# A nanobody against a Shewanella STAS/SEC14 domain-containing protein

Target, the STAS/SEC14 domain-containing protein from Shewanella: MLMLLNEFSDNIVAVRLTNTVDSEDITSLLAEVQQRLQRYASVRIWYEFDKDFTSMTLGSLWEEATLSLFHLTDISRVVIISASEHSTGVANALAIMMPCQVEVFNAEQKTQARQWLVSDDKD

Starting nanobody, numbered sequentially rather than by an antibody scheme: QVQLQESGGGLVEAGGSLRLSCLGSGLTVGRSLMGWFRQAPGKEREFVASITPGDGSTNYADSVKGRFTISRDNAKNTVYLQMSSLKPEDTAVYYCAGRRGSRRPVWGQGTQVTVSS

Predicted complex (target, then binder):
Amino acid sequence: MLMLLNEFSDNIVAVRLTNTVDSEDITSLLAEVQQRLQRYASVRIWYEFDKDFTSMTLGSLWEEATLSLFHLTDISRVVIISASEHSTGVANALAIMMPCQVEVFNAEQKTQARQWLVSDDKD
Amino acid sequence: QVQLQESGGGLVEAGGSLRLSCLGSGLTVGRSLMGWFRQAPGKEREFVASITPGDGSTNYADSVKGRFTISRDNAKNTVYLQMSSLKPEDTAVYYCAGRRGSRRPVWGQGTQVTVSS
């Protein structure tokens, strides 16, 4: 399951990931990013793994994020919040696979994660 | 220049062992999130193993857990993948990759591993 979060400015897409994240969830996320890119030159993403998280289709999400659906778009920054040993493995795989700036934080570091994600620092 | 250079690939019999090495240049492996990935012909690149900066916590794909071990030698700036109990389905090009902090990832060129029955 993928749940949109309303915690950030409109150029940031924030989601909480629970249980199984499937291709419908990934398609919904990509649609949301595309909608924001109609209004913004670049988008940043907050991925929050819940303790209930079990699985995600990594190949599909990664390839679609880097391929032609977003080839005119710019995902400039990604934050990943891990909640467990299981989600840490998935978060590390995502972090290495993504072609943009990525930081991985644990649930105790959310304040630092928010500050990094919203900062105006150079790429 | 930032580079990762894999070595140690080759042909090995099923049930055998092989150790891959990944030498970092311009990137400090002990301060980077490092990982191994593999890609078989006609398949997507898949995660194999990762090791975190600092404390060296490791994670493995279920398909290799208990058979493969990721490790590093900070003095040699090298990451290793020890592979044992190899199966034909482990045949792939193996890639080393790393990321320091929020920077963009660096990928190696890959090394071929072929497991014969």

Every structure and binding effect described here was predicted by computation, not measured.

## CDR2, CDR3 and the target helix

The first variant was Asn59Tyr, in CDR2, where the asparagine lay against Gly89 in a helix of the target. The modelled interface improved, and this became the working design. Tyrosine kept that contact and also reached the target's Glu85 and Thr88. Glycine leaves a helix surface exposed, and the broad ring probably covered it more fully.

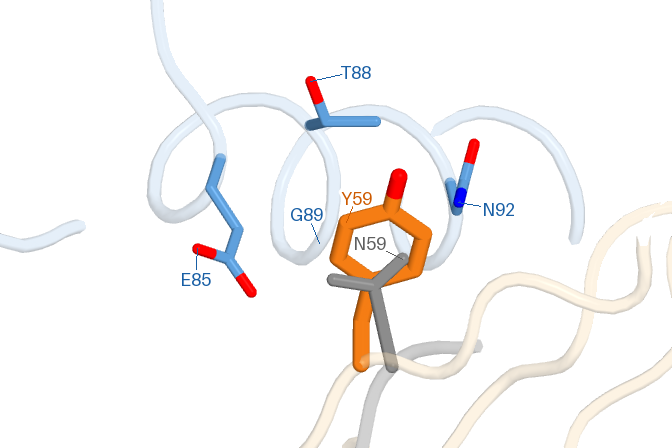
Asn59Tyr beside target Glu85, Thr88, Gly89 and Asn92, with the old side chain in gray, the new one in orange and target residues in blue. The close-ups each come from a single predicted structure, whose polar contacts are dashed; the text counts only contacts that most of the models share.

In Ser50Thr + Arg104Leu, the CDR2 serine had only grazed the target's Asn92, while the CDR3 arginine had touched Pro99, in the loop after the target helix, and hydrogen-bonded to its backbone. The pair ranked better and was carried forward. Thr50 settled against Asn92, and Leu104 traded the hydrogen bond for contact with both Pro99 and Cys100. Added nonpolar contact at either site could explain the gain.

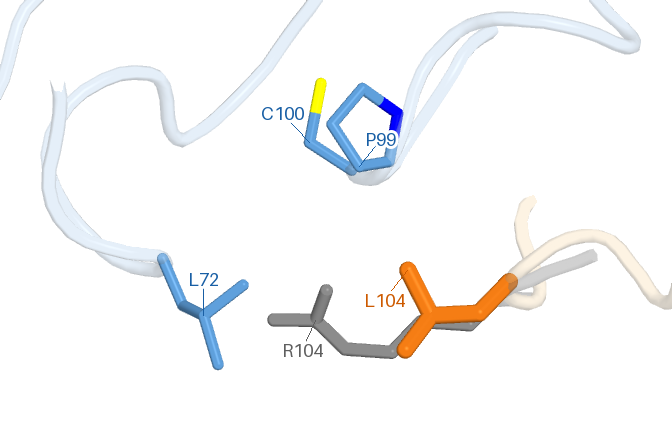
Arg104Leu with target Leu72, Pro99 and Cys100.

## Around the target's Ile96

Leu33Arg + Arg99Asp + Leu104Ala + Pro105Arg altered CDR1 and CDR3 together. Leu33 had rested on the target's Asn92 and Ile96, Leu104 on Pro99 and Cys100, and Pro105 on Met98. The binder's Arg99 had touched Val102 and hydrogen-bonded to the backbone of Ala95, Met98 and Cys100.

Predicted affinity was far lower, and the variant was dropped. The binder shifted, Asp99 made none of those hydrogen bonds, and Ala104 lost steady contact. Arg33 still reached the helix and Arg105 bonded to the backbone of Ile96 and Met98, evidently without compensating. The end of a helix exposes carbonyl oxygens, which should suit a positive hydrogen-bond donor and disfavor aspartate, although the other substitutions may have contributed.

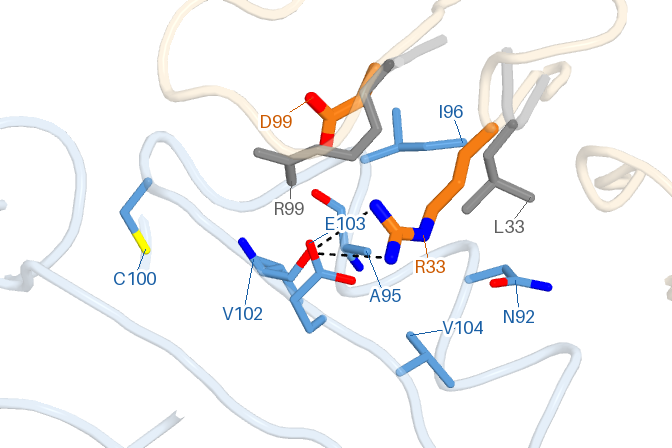
Leu33Arg and Arg99Asp among target residues including Asn92, Ala95, Ile96 and Cys100.

Gly35Asp + Leu104His replaced a CDR1 glycine lying just within reach of the target's Ile96, and the leucine covering Pro99 and Cys100. The variant ranked far worse and was set aside. It could not be placed reliably on the target, so its contacts were unknown. A charge beside Ile96 may have been costly, as may a more polar residue against the loop.

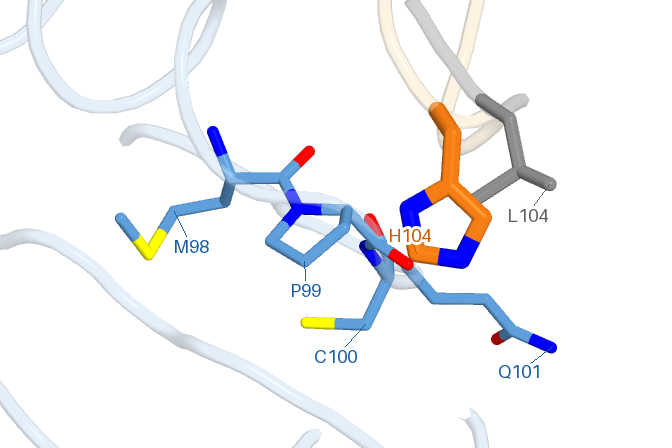
Leu104His, overlaid on the working design's pose, near target Met98, Pro99, Cys100 and Gln101.

Next came Leu33Asn + Gly98Lys + Arg99Tyr + Pro105Ile. The binder's Leu33 had met Asn92 and Ile96, its Gly98 had skimmed Ile96, its Arg99 had bonded to the target backbone, and its Pro105 had touched Met98. The modelled interface deteriorated sharply, leaving no credible pose, and nothing was kept. Lost nonpolar contact, crowding by lysine and removal of the arginine were all plausible causes.

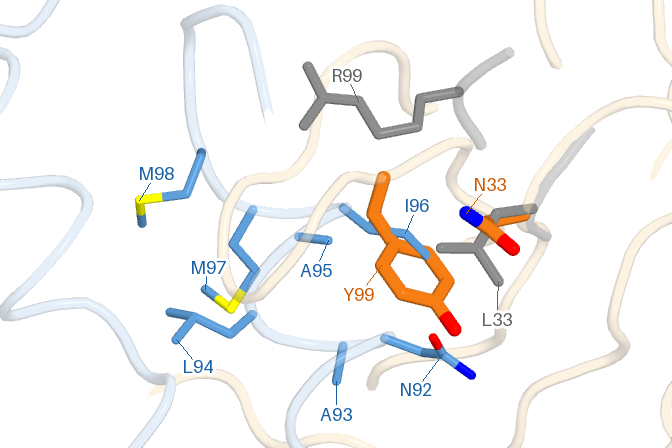
Arg99Tyr and Leu33Asn, overlaid on the working design's pose, along target Asn92 to Met98.

## CDR3 beside the target's loop and strand

Arg103Leu changed a CDR3 residue that made only glancing contact with the target's Cys100. Predicted affinity was essentially unchanged, and the working design kept its arginine. The leucine found no lasting partner, and a hydrogen bond from framework Glu44 to the target's Ser60 disappeared. In this setting, position 103 seemed to contribute little.

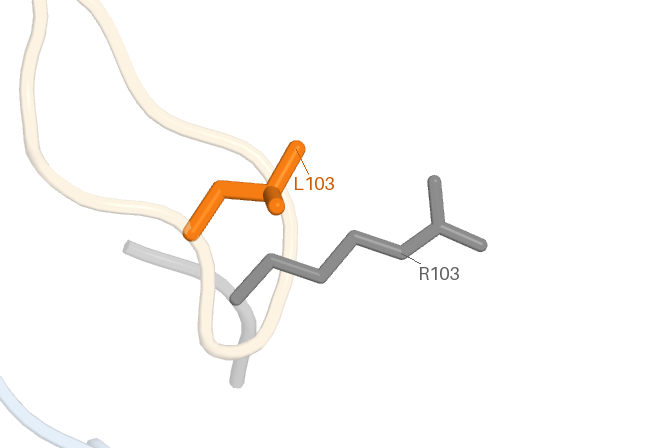
Arg103Leu, with no target residue near enough to be drawn.

The same substitution returned in Thr52Ser + Arg100Asp + Arg103Leu + Leu104Ile. In CDR2, Thr52 had brushed the target's Asn92. In CDR3, Arg100 had lacked a steady partner, Arg103 had grazed Cys100, and Leu104 had covered Pro99 and Cys100. This combination was predicted to strengthen binding and became the working design.

Leu103 now lay against Cys100 and the strand residue Gln101, and its backbone hydrogen-bonded to that of Cys100. Ile104 no longer held the target, Ser52 and Asp100 remained peripheral, and framework Phe47 gained contact with the target's Val90. Since Arg103Leu alone had made no difference, its companions probably helped CDR3 settle differently.

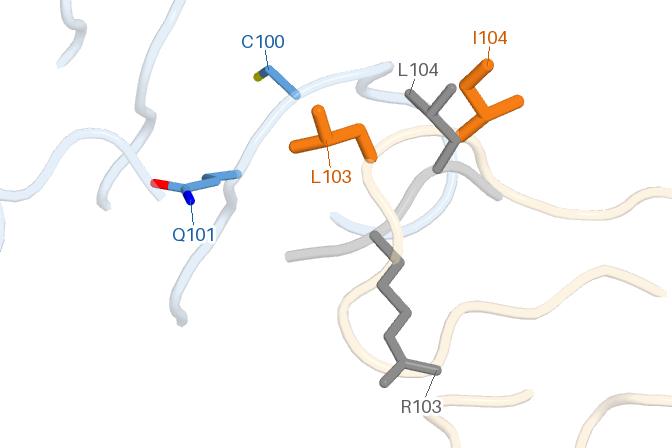
Arg103Leu and Leu104Ile near target Cys100 and Gln101, with the earlier binder overlaid on the new pose.

## CDR1 and the base of CDR3

Met34Leu exchanged a CDR1 residue that only just reached the target's Ile96. It ranked about the same and was not adopted. Leucine made equally marginal contact, as might be expected where the side chain usually points into the nanobody's core.

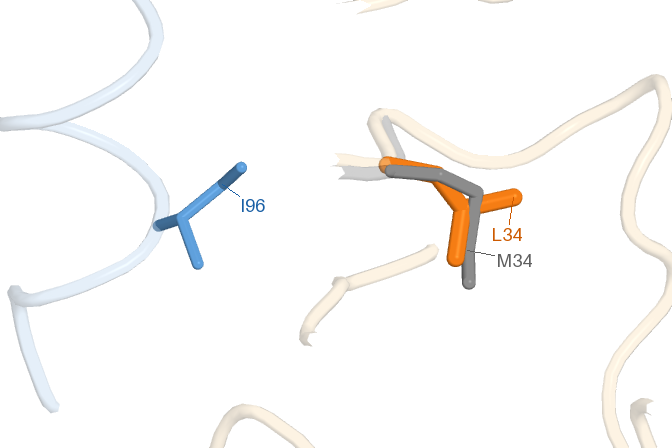
Met34Leu near target Ile96.

Leu33Phe + Gly35Ser enlarged the residues on either side, the leucine that met the target's Asn92 and Ile96 and the glycine that skimmed Ile96. The pair was predicted to impair binding severely and was discarded. No dependable pose emerged. Phenylalanine preserved the nonpolar character of position 33, so crowding at one or both sites seemed a reasonable explanation.

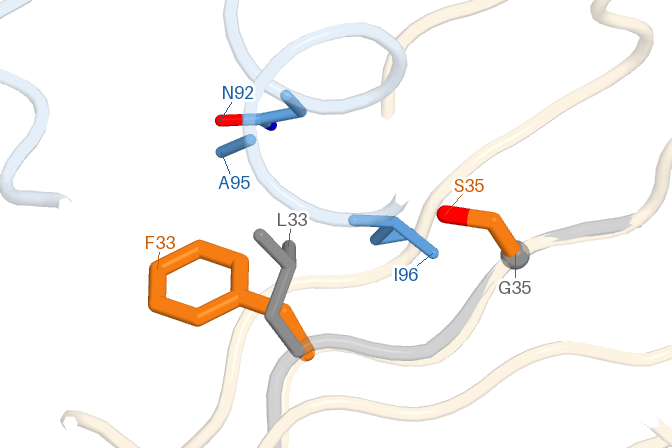
Leu33Phe and Gly35Ser, overlaid on the working design's pose, beside target Asn92, Ala95 and Ile96.

Leu33Val + Tyr59Trp + Arg99His + Pro105Glu involved all three CDRs. Leu33 had contacted the target's Asn92 and Ile96, and Tyr59 its Glu85, Thr88 and Gly89. Arg99 had bonded to the backbone at the helix end, and Pro105 had rested on Ile96 and Pro99. The variant ranked far worse and was rejected, its position on the target unresolved. Histidine probably lacked arginine's reach, and glutamate brought charge to a nonpolar patch, but neither effect was isolated.

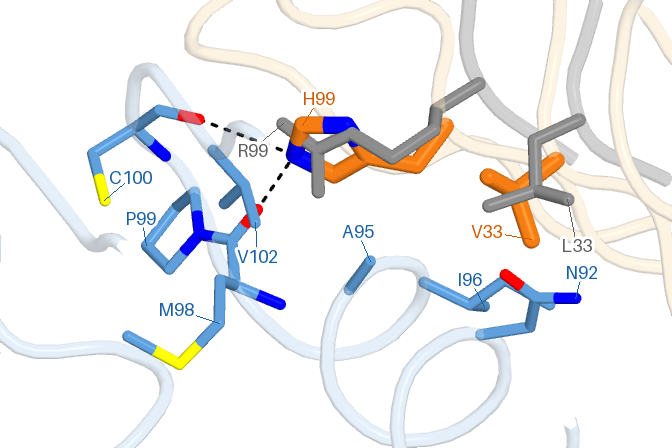
Arg99His and Leu33Val among target residues including Asn92, Ala95, Ile96, Met98 and Cys100.

Arg99Trp was a single substitution of the residue that touched the target's Ile96 and hydrogen-bonded to the backbone of Ala95, Met98 and Cys100. Predicted affinity fell steeply, so the arginine stayed. That one change was enough to leave the complex without a trustworthy pose. A rigid, neutral ring presumably could not deliver hydrogen-bond donors to this site as a flexible, positive side chain did.

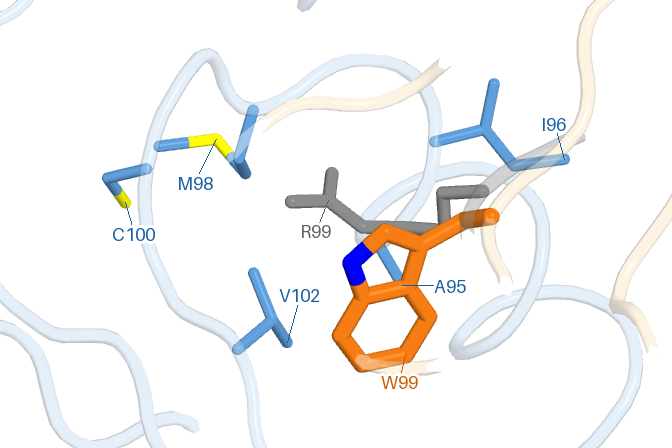
Arg99Trp with target Ala95, Ile96, Met98, Cys100 and Val102.

## The helix face and its flanking loop

Thr50Glu + Tyr59Gln changed the CDR2 threonine, which by now hydrogen-bonded to the target's Asn92, and the tyrosine spanning Glu85, Thr88 and Gly89. The modelled interface deteriorated greatly, and the pair was dropped. With no convincing pose to inspect, the cause remained uncertain, but glutamate may have been too long and too charged for the space beside Asn92.

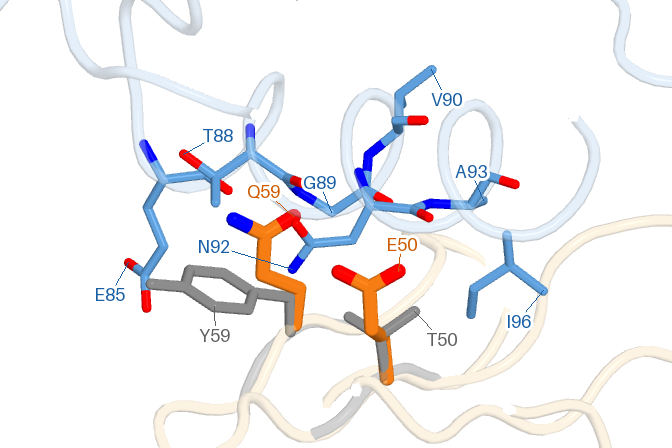
Thr50Glu and Tyr59Gln, overlaid on the working design's pose, along target residues including Glu85, Gly89, Asn92 and Ile96.

In Ser52Lys + Pro105Leu, the serine had been at the fringe of the target's Asn92, and the proline had sat against Ile96 and Pro99. This variant was predicted to weaken binding greatly and was not retained. Its binding mode was undefined. Leucine was also nonpolar, so any cost at 105 more likely came from shape or lost loop rigidity, though the long lysine could equally have been responsible.

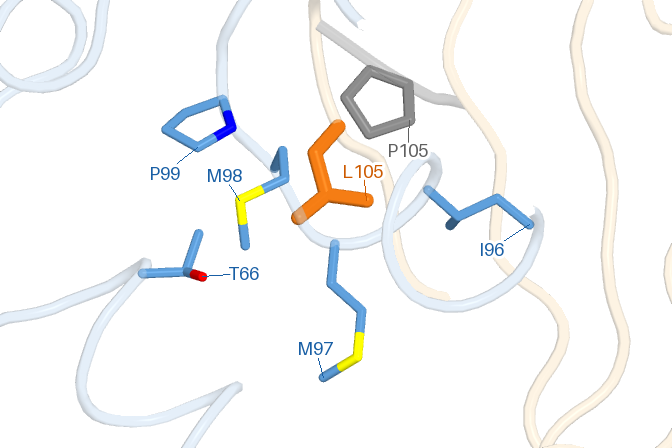
Pro105Leu near target Thr66, Ile96, Met97, Met98 and Pro99.

Gly35Ser + Tyr59His + Gly98His + Leu103Arg replaced both binder glycines bordering the target's Ile96, the tyrosine over Glu85, Thr88 and Gly89, and the leucine engaging Cys100 and Gln101. It ranked far worse, and the working design stood. No reliable complex was obtained. Side chains at the glycine positions may have obstructed the helix, although the other substitutions could not be excluded.

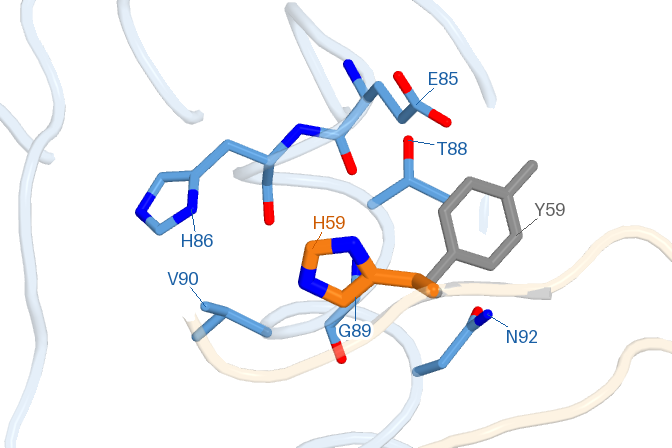
Tyr59His, overlaid on the working design's pose, near target residues including Glu85, Thr88 and Gly89.

Tyr59Arg + Gly98Ala again exchanged the tyrosine over the target's Glu85, Thr88 and Gly89, and added a methyl group to the binder glycine near Ile96. Predicted affinity was much lower, and neither change was kept. Yet Arg59 formed a salt bridge with Glu85, bonded to its backbone and still touched Thr88 and Gly89, while Ala98 made no consistent contact. These contacts did not account for the loss. Alanine may have disturbed the base of CDR3, and an exposed salt bridge often contributes little.

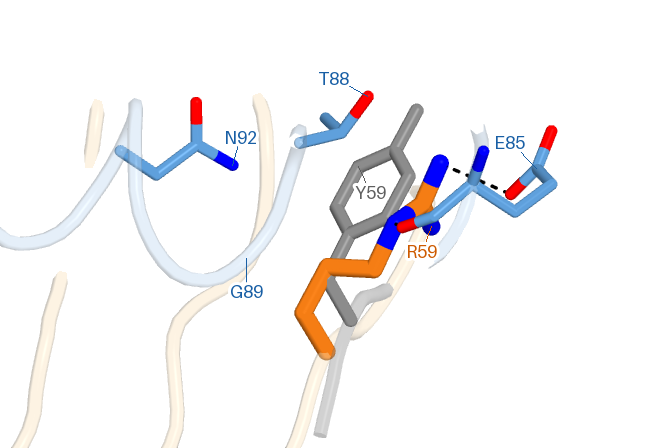
Tyr59Arg with target Glu85, Thr88, Gly89 and Asn92.

Tyr59Pro + Arg99Lys replaced the same tyrosine, along with the arginine bonded to the target backbone at Ala95, Met98 and Cys100. The pair was predicted to improve binding and became the working design. Lys99 preserved those hydrogen bonds and the contact with Ile96, suggesting that a long, positive donor was what the site required. Pro59 covered Thr88 and Gly89, while framework Lys65 gained a salt bridge with Glu85.

The binder's Leu33 also reached Ala95 and its Pro105 reached Met97, although Leu103 lost its backbone hydrogen bond. A slightly closer fit along the helix was plausible, but neither substitution could be credited alone.

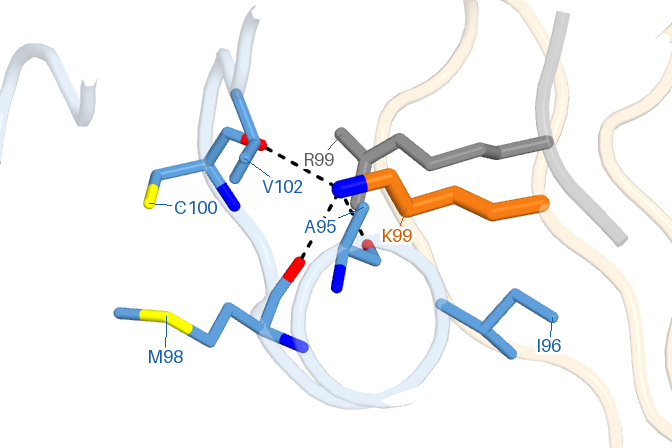
Arg99Lys with target Ala95, Ile96, Met98, Cys100 and Val102.

Met34Leu + Thr50Met + Leu103Tyr + Pro105Tyr changed the methionine marginal to the target's Ile96 and the threonine bonded to Asn92, as well as the leucine on Cys100 and Gln101 and the proline on Ile96, Met97 and Pro99. The variant ranked far worse and was discarded, with no well-defined pose. Met34Leu had earlier been neutral, so the bulkier residues at 50, 103 and 105 were the likelier causes.

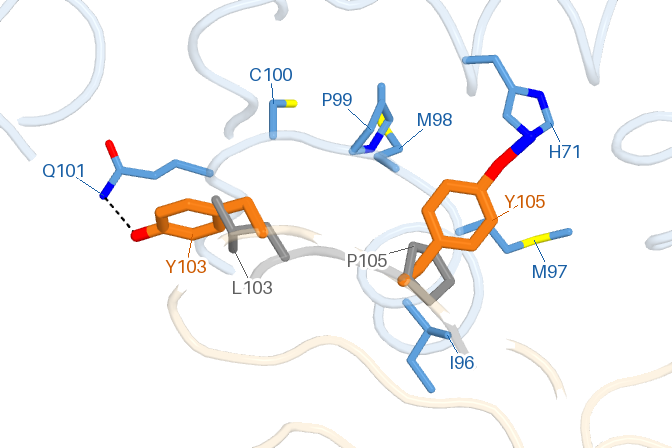
Pro105Tyr and Leu103Tyr near target residues including Ile96, Met97, Pro99, Cys100 and Gln101.

## What the target asks of a binder

The best design carried Ser50Thr + Thr52Ser + Asn59Pro + Arg99Lys + Arg100Asp + Arg103Leu + Arg104Ile. It ranked far better than the starting nanobody, and its interface was predicted with confidence.

Its sequence was: QVQLQESGGGLVEAGGSLRLSCLGSGLTVGRSLMGWFRQAPGKEREFVATISPGDGSTPYADSVKGRFTISRDNAKNTVYLQMSSLKPEDTAVYYCAGKDGSLIPVWGQGTQVTVSS

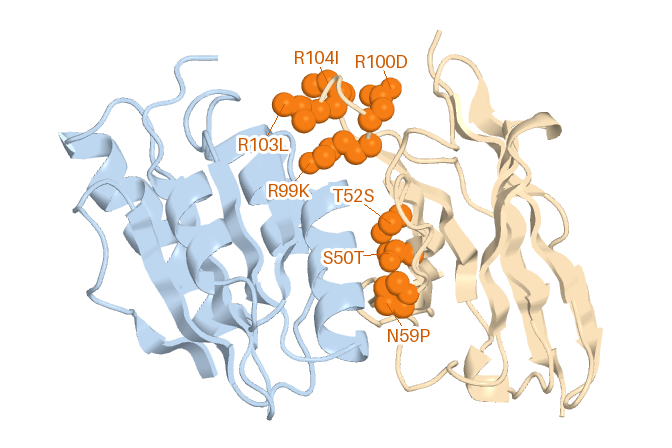
The whole final complex, with the target in pale blue, the binder in pale orange and side chains that differ from the start as orange spheres.

The predictions favored a close, largely nonpolar fit along the target helix from Thr88 to Met97 and over the following loop. The binder's Leu33, Phe37 and Pro105 surrounded Ile96, Phe47 covered Gly89, Val90 and Ala93, and Leu103 met Cys100 and Gln101. At position 59, a ring over Thr88 and Gly89 suited the model, whether tyrosine or, alongside Lys99, proline.

The clearest polar preference was for lysine or arginine at binder position 99, donating hydrogen bonds to the target backbone at Ala95, Met98 and Cys100. A small hydroxyl-bearing residue at 50 suited Asn92. At the edges, framework Lys65 paired with the target's Glu85, and Glu44 met Gly59 and Ser60.

The predictions argued against aromatic or acidic residues at 99, with direct evidence for tryptophan. Every variant that replaced the binder's Leu33, Gly35, Gly98 or Pro105, or put a long side chain at 50, also ranked far worse. Those changes always came with others, so they marked places for caution rather than proven individual requirements.